Client: The target is a MoaD/ThiS family protein from Desulfurococcaceae: MPRIIVEYKMWLREKIGKEYEELELSPGSTLADLVTELVSKYSVLKNIMGDHGGTGLITLVNGRTVPSNYVLKDGDKVIVLPPVSGG

The starting nanobody, numbered sequentially along its chain, is: QVQLQESGGGLVQPGGSLRLSCAASGRTISDYLMSWFRQAPGKEREFVATAIPDGGGTFYADSVQGRFTVSRDNAKNTVYLQMNSLKPEDTAVYYCAIDNQRKPGDDSYYWGQGTQVTVSS

In silico complex, binder last:
């Protein structure tokens, strides 16, 4: 099972209560799948995203923009940033 | 293999302006999150500004919002920090950083050497 790091930036660190966490995902999990899981885990992310996974949050994999259907790999780091125009 | 070289620091009076540059070599930075941090004497390094790749926007620390502007010139592989309305509290070493490591926290960044900004009358 791929093990990834999720790092929260800006004011999300305070709202989540941690700067980063490690997660184990099912093989074949995409960036969109991860965002859905995070939204279900944290109410602050759910509130930012509404009911749409992947919308309203800014995510980068290993520092880079990737498509939402990018398949996450063991050792990947996903950066989560709050929306630019909202807080 | 990436190298980051900051420039443009110096001594400036309160209310003045400076433009910092961060020239990157060894790696194209256009697709990477690029950030500016600063560290004042006796304090922890703090976030200043970030430029999200692909026109994804910018973020600023509250203390610099409305005064500082981060921008990119992808043709020159360079990131800038325009600092206006400078205050003595902005005195610090300013670092450019690329978030390209598969590690959490400060270890997630590769850091430049820094450029000193001193705001003093």

Consultant: Every structure and binding outcome here is computed rather than measured.

Client: Is binding to the target diminished in the K103R mutant?

Consultant: Yes, it is predicted to be diminished, with no reliable pose. K103, in the binder's CDR3, hydrogen-bonds through its backbone to target K77. Arginine keeps both backbone and charge, so that contact does not explain the loss.

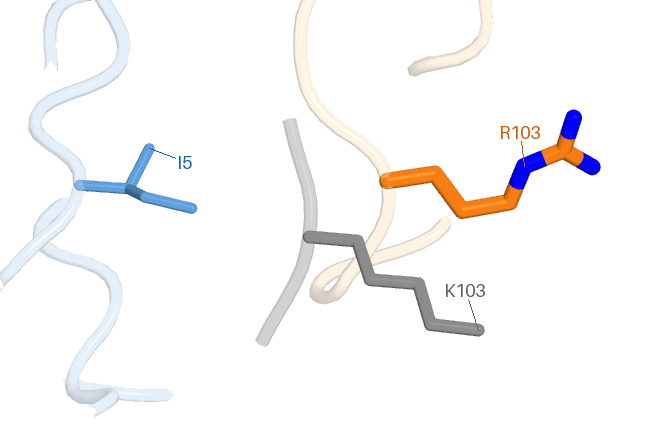
K103R near target I5, with the old side chain gray, the new one orange and target residues blue, as in all close-ups. Each close-up shows one of several predicted models, with close polar atoms joined by dashes; the description keeps to bonds found in a majority of the models.

Client: What is the expected effect of L33I?

Consultant: It is expected to diminish binding. L33, in CDR1, rests against target L60 and shares a backbone hydrogen bond with target G63. The mutant has no dependable pose; branching closer to the backbone may disturb that fit.

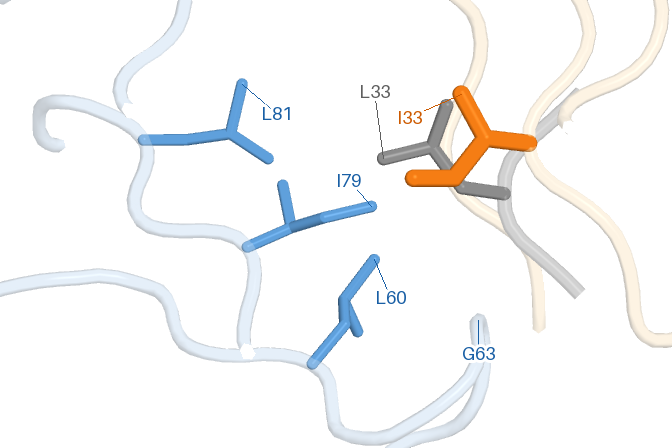
L33I beside target L60, G63, I79 and L81.

Client: What happens when the binder carries D54E+Q101F+K103R?

Consultant: Predicted binding deteriorates sharply, and placement becomes uncertain. D54 in CDR2 hydrogen-bonds to target T65, while Q101 and K103 make backbone hydrogen bonds with target K77. K103R is unfavorable alone, but the other mutations' shares are unknown.

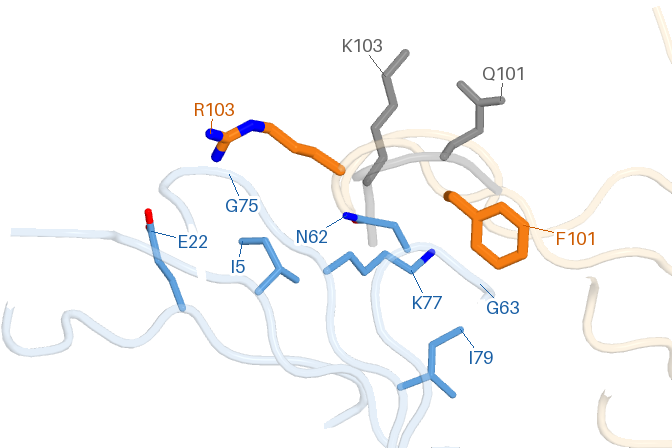
Q101F and K103R with target residues including I5, N62 and K77.

Client: Does I52P+T58P diminish binding?

Consultant: Yes, greatly, according to the prediction, which finds no convincing pose. In CDR2, I52 lies against target I58 and L81, and T58 only grazes target V84. Prolines remove backbone hydrogen-bond donors and could distort this loop.

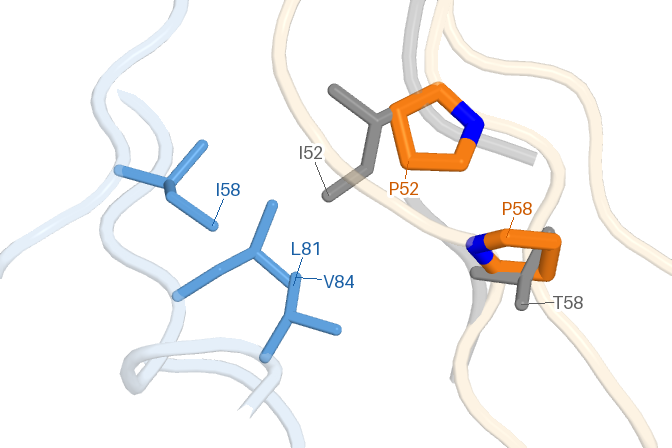
I52P+T58P laid onto the earlier pose, near target I58, L81 and V84.

Client: What should I expect from K103R+S108A+Y109D?

Consultant: Expect much weaker binding, with no settled pose. Besides repeating K103R, this removes the CDR3 hydroxyls of S108 and Y109, residues that hydrogen-bond to target K77 and K9 respectively. It may also bring a negative charge near target E7.

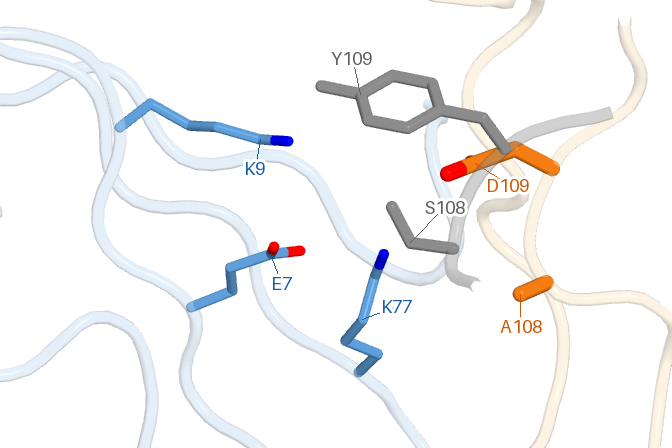
S108A and Y109D laid onto the earlier pose, near target E7, K9 and K77.

Client: What happens to binding with F59L+G105N?

Consultant: It falls steeply in the prediction, leaving no trustworthy pose. Binder F59 covers a hydrophobic patch of target M10, L81, P82, P83 and V84, which leucine may fill less well. Binder G105 makes a backbone hydrogen bond with target E7, where a side chain might not fit. Either could be responsible.

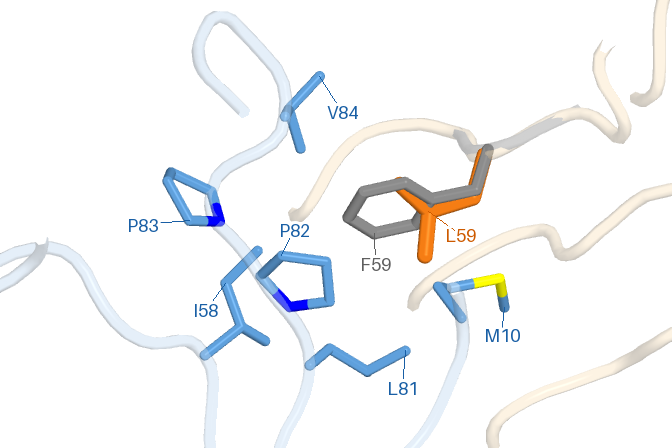
F59L laid onto the earlier pose, near target M10, I58 and L81 through V84.

Client: Is binding diminished in the P53S mutant?

Consultant: Yes, the predicted loss is large, and the binder cannot be reliably placed. P53 in CDR2 sits against target L60. Serine gives up both that nonpolar surface and the ring that restrains the backbone.

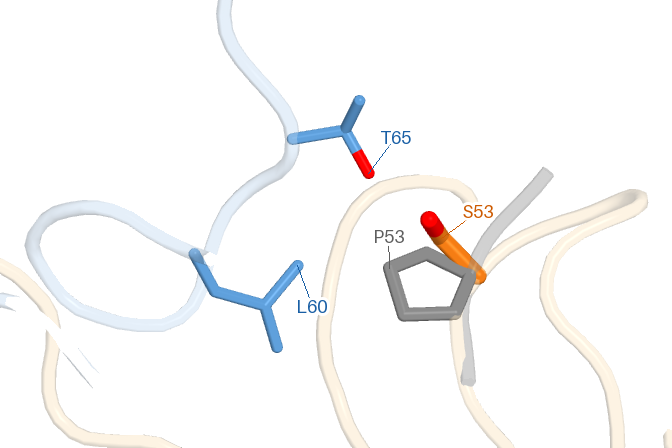
P53S laid onto the earlier pose, near target L60 and T65.

Client: What is the expected effect of I29V+Q101F+R102T?

Consultant: It is expected to diminish binding greatly, with no clear pose. Binder I29 has no consistent target contact, and Q101 bonds through its backbone. R102, however, leans on target N62 and forms a salt bridge with target D76. Threonine cannot replace that bridge, a plausible contributor.

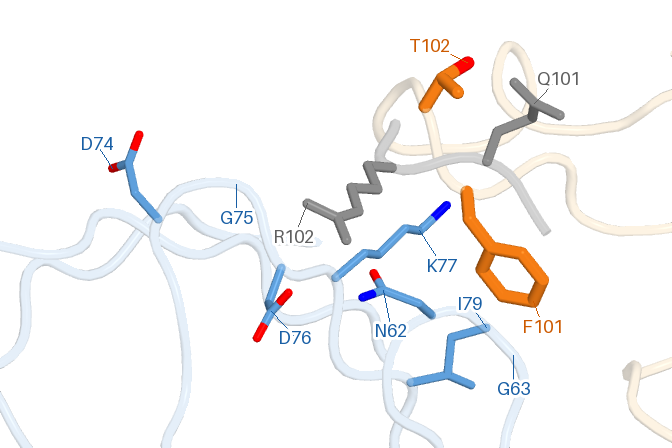
Q101F and R102T with target residues including N62, D76 and K77.

Client: What happens when the binder carries T58S+R102N+G105P?

Consultant: Modelled binding deteriorates badly, again without a dependable pose. Binder T58 is marginal to the interface, but R102N removes the charge facing target D76, and G105P removes the backbone NH at a position bonded to target E7. Their effects cannot be separated.

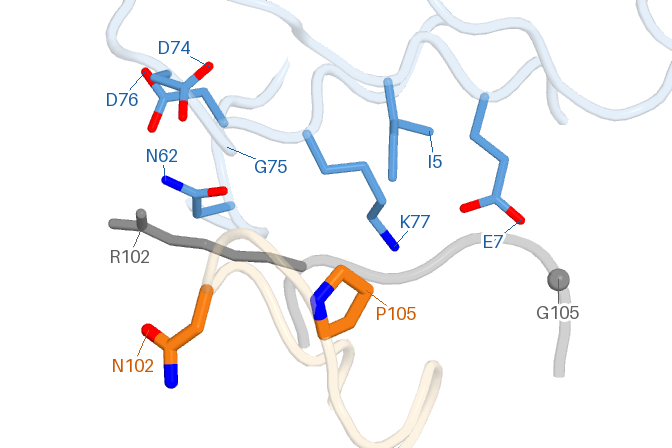
R102N and G105P laid onto the earlier pose, near target E7, N62, D76 and K77.

Client: Is the S108P mutant a weaker binder?

Consultant: Yes, it is predicted to be far weaker, and its placement is unresolved. Binder S108 hydrogen-bonds to target K77. Proline lacks the hydroxyl and could also bend CDR3 out of shape.

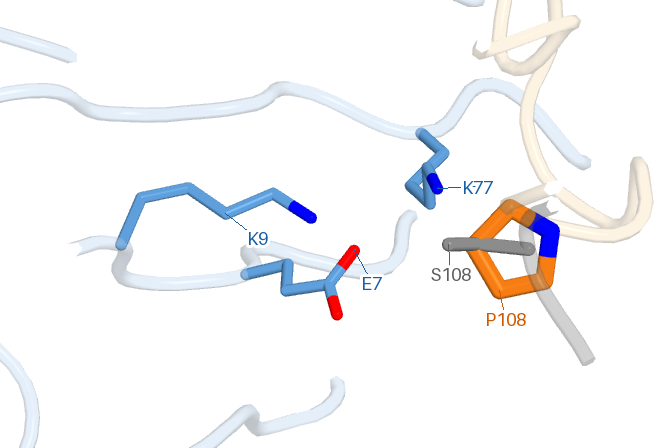
S108P laid onto the earlier pose, near target E7, K9 and K77.

Client: What effect should D54E+G56R+N100G have?

Consultant: It is expected to enhance binding, and replaces the starting design as the running best. Binder G56 only skims target I58 and V84, whereas R56 lies against I58, perhaps using its long nonpolar stem. E54 trades the hydrogen bond to target T65 for packing contact, and G100, like N100, just brushes target N62. No single mutation can take the credit.

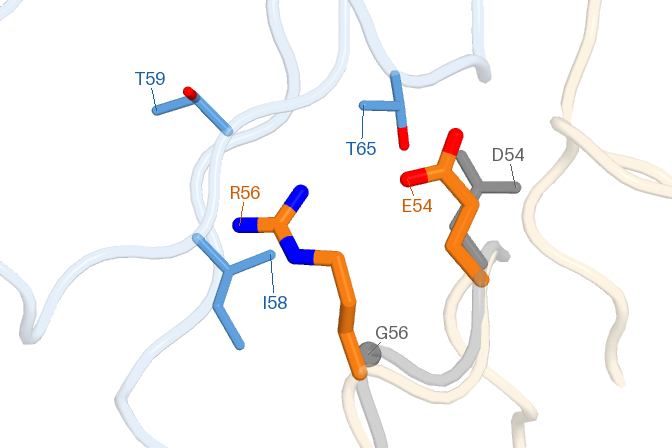
G56R and D54E beside target I58, T59 and T65.

Client: What happens when the running best also carries D106Y?

Consultant: Predicted binding improves, so D106Y is carried forward. Neither aspartate nor tyrosine at this CDR3 position touches the target consistently, so contacts do not explain the gain. An effect on loop shape or charge is possible.

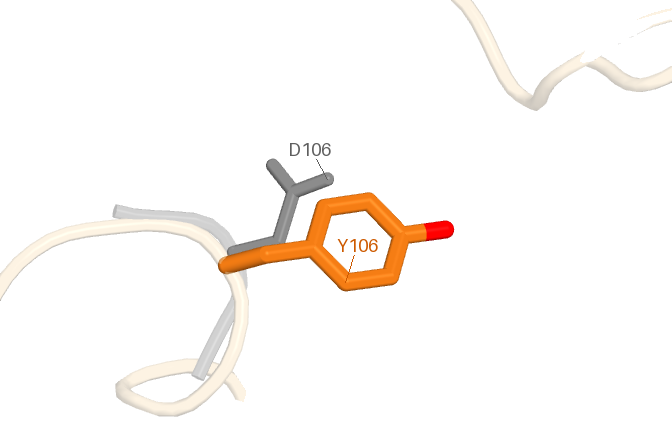
D106Y, with no target residue close enough to be drawn.

Client: Is binding diminished by Y32F+E54D+S108T?

Consultant: Yes, the prediction puts it below the running best. Binder F32 keeps tyrosine's contact with target G63 and R64, D54 recovers its hydrogen bond to target T65, and binder D31 gains a salt bridge with R64. But T108 loses serine's hydrogen bond to target K77, which may outweigh those gains.

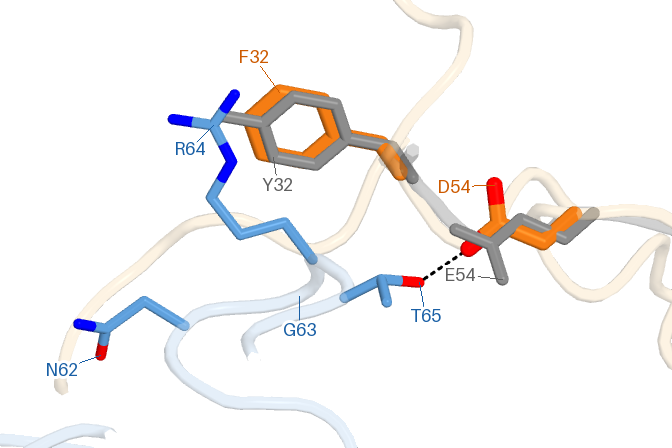
Y32F and E54D beside target N62, G63, R64 and T65.

Client: What is the expected effect of Y32E+L33I+F59Y?

Consultant: Binding is expected to drop heavily, with no credible pose. The binder loses the aromatic ring lying on target G63 and R64, and gains a hydroxyl at the hydrophobic patch around target M10 and L81. Only L33I has been seen alone, and it is unfavorable.

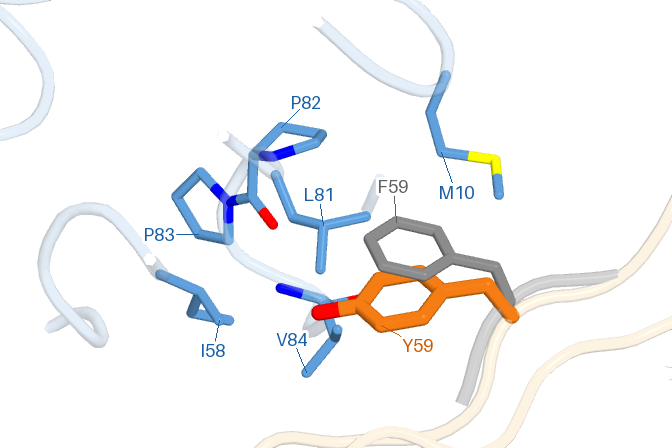
F59Y laid onto the earlier pose, near target M10, I58 and L81 through V84.

Client: What happens to binding with T58P+D99Y?

Consultant: It deteriorates severely in the prediction, and no firm pose emerges. D99 in CDR3 sits near the like charge of target E7, but forms salt bridges with target K9 and K77 and touches I79. Tyrosine forfeits that charge pairing, though T58P, also part of an earlier heavy loss, may contribute.

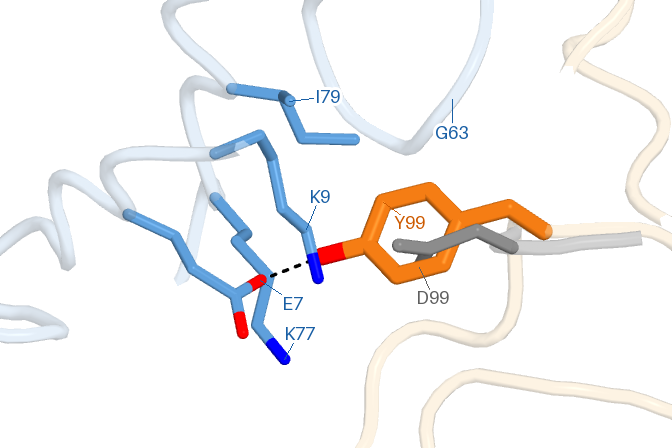
D99Y among target E7, K9, G63, K77 and I79.

Client: Is binding diminished in the D31E+T50Y mutant?

Consultant: No, it is predicted to be enhanced, and this becomes the running best. In CDR2, T50 scarcely reaches target M10, while Y50 lies against K9, M10 and L81, plausibly filling spare room. E31 keeps the backbone hydrogen bond of D31 with target T65. Binder F59 gains contact with target P83, and R102 a hydrogen bond to target N62, although D99 loses its bridge to K9 and P104 its contact with target I5. Y50 looks the likelier cause, but is not tested alone.

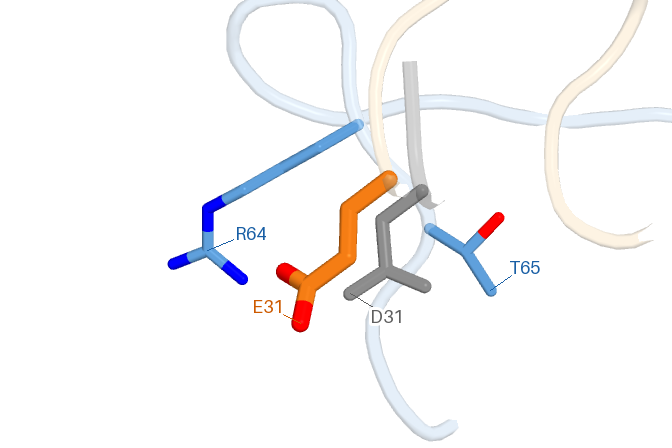
D31E beside target R64 and T65.

Client: What should I expect from R102I?

Consultant: Expect greatly diminished binding. Binder R102 hydrogen-bonds to target N62 and pairs with D76, whereas isoleucine makes no lasting contact. Binder Y50 gains a hydrogen bond to target K9 and Q101 meets N62, but Y50, D99 and K103 lose their contacts with target L81, I79 and K77 respectively. The long, charged arginine seems to anchor CDR3.

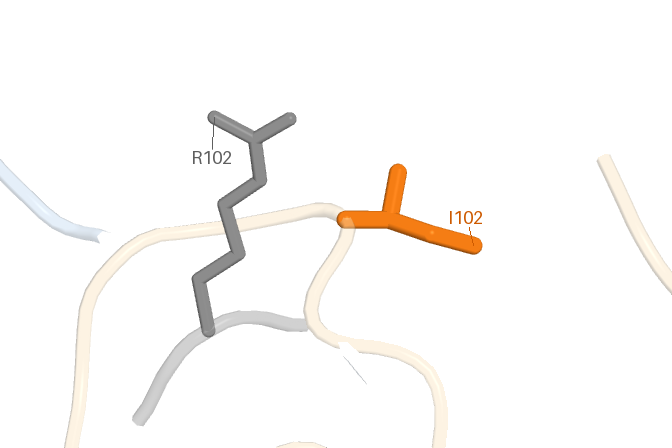
R102I with the old binder laid onto the new pose and no target residue close enough to be drawn.

Client: What happens when the binder carries L33N+I52Y+S108N?

Consultant: Predicted binding deteriorates greatly, and the pose changes. Binder I52 only brushes target I58 and L81 in the running best, while Y52 spreads over M10, I58 and P82 through V84 and hydrogen-bonds to the P82 backbone. But binder N33 loses leucine's hold on target L60 and G63, and N108 loses the bond to target K77. The new contacts apparently cannot compensate.

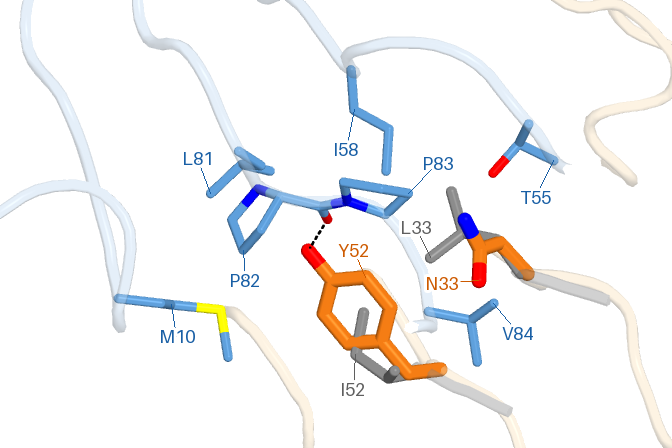
I52Y and L33N with the old binder laid onto the new pose, near target M10, T55, I58 and L81 through V84.

Client: Is binding diminished in the P53M mutant?

Consultant: Yes, it is predicted to be diminished. Methionine keeps proline's contact with target L60 and adds T65. Elsewhere, binder I52 gains target V84, R102 gains G75, and D99 regains its bridge to K9, yet binder F59 loses target L81, P82 and P83. Since serine also fares poorly here, proline may shape CDR2 so that F59 sits properly.

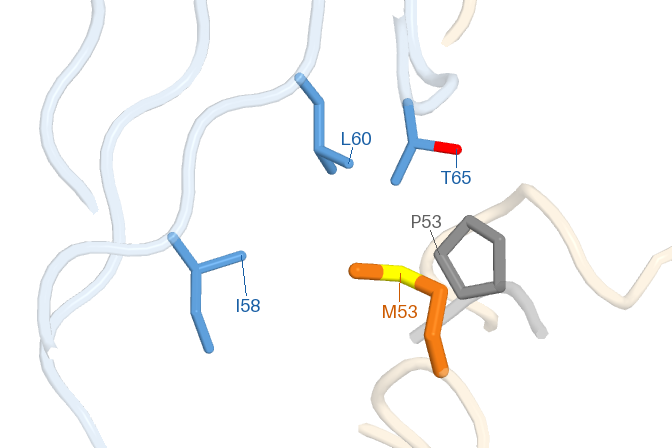
P53M beside target I58, L60 and T65.

Client: Which design is best overall?

Consultant: The one carrying D31E+T50Y+D54E+G56R+N100G+D106Y. It is predicted to bind far better than the start, though its modelled interface is only moderately certain.

Its sequence is: QVQLQESGGGLVQPGGSLRLSCAASGRTISEYLMSWFRQAPGKEREFVAYAIPEGRGTFYADSVQGRFTVSRDNAKNTVYLQMNSLKPEDTAVYYCAIDGQRKPGYDSYYWGQGTQVTVSS

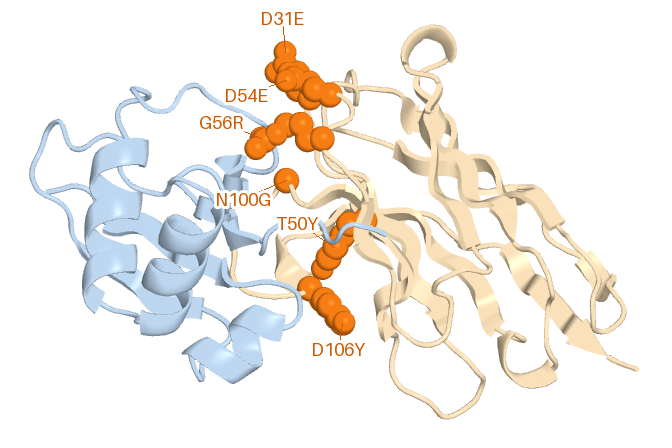
The final complex, with the target pale blue, the binder pale orange and side chains that differ from the start as orange spheres.

Client: What does this target want from a binder?

Consultant: The predictions favor aromatic cover for the target's hydrophobic patch: binder F47, Y50 and F59 around M10, with F59 extending over I58 and L81 through V84. They favor binder L33 and P53 against target L60, with Y32 lying on G63 and R64.

In CDR3, they favor a long, positive R102 facing target N62 and D76, an acidic D99 and a small, polar S108 at target K77, and Y109 bonding to target K9. Backbone hydrogen bonds from binder E31, L33, K103 and G105 complete the fit. Support is firmest at binder positions 33, 53, 102, 103 and 108, where single mutations lower predicted binding, and at 106, where tyrosine raises it for unclear reasons.

They disfavor new prolines in the binding loops, loss of the salt-bridging charges, and even the conservative L33I and K103R. The gains come from mutants that alter loosely engaged positions and leave those anchoring residues in place.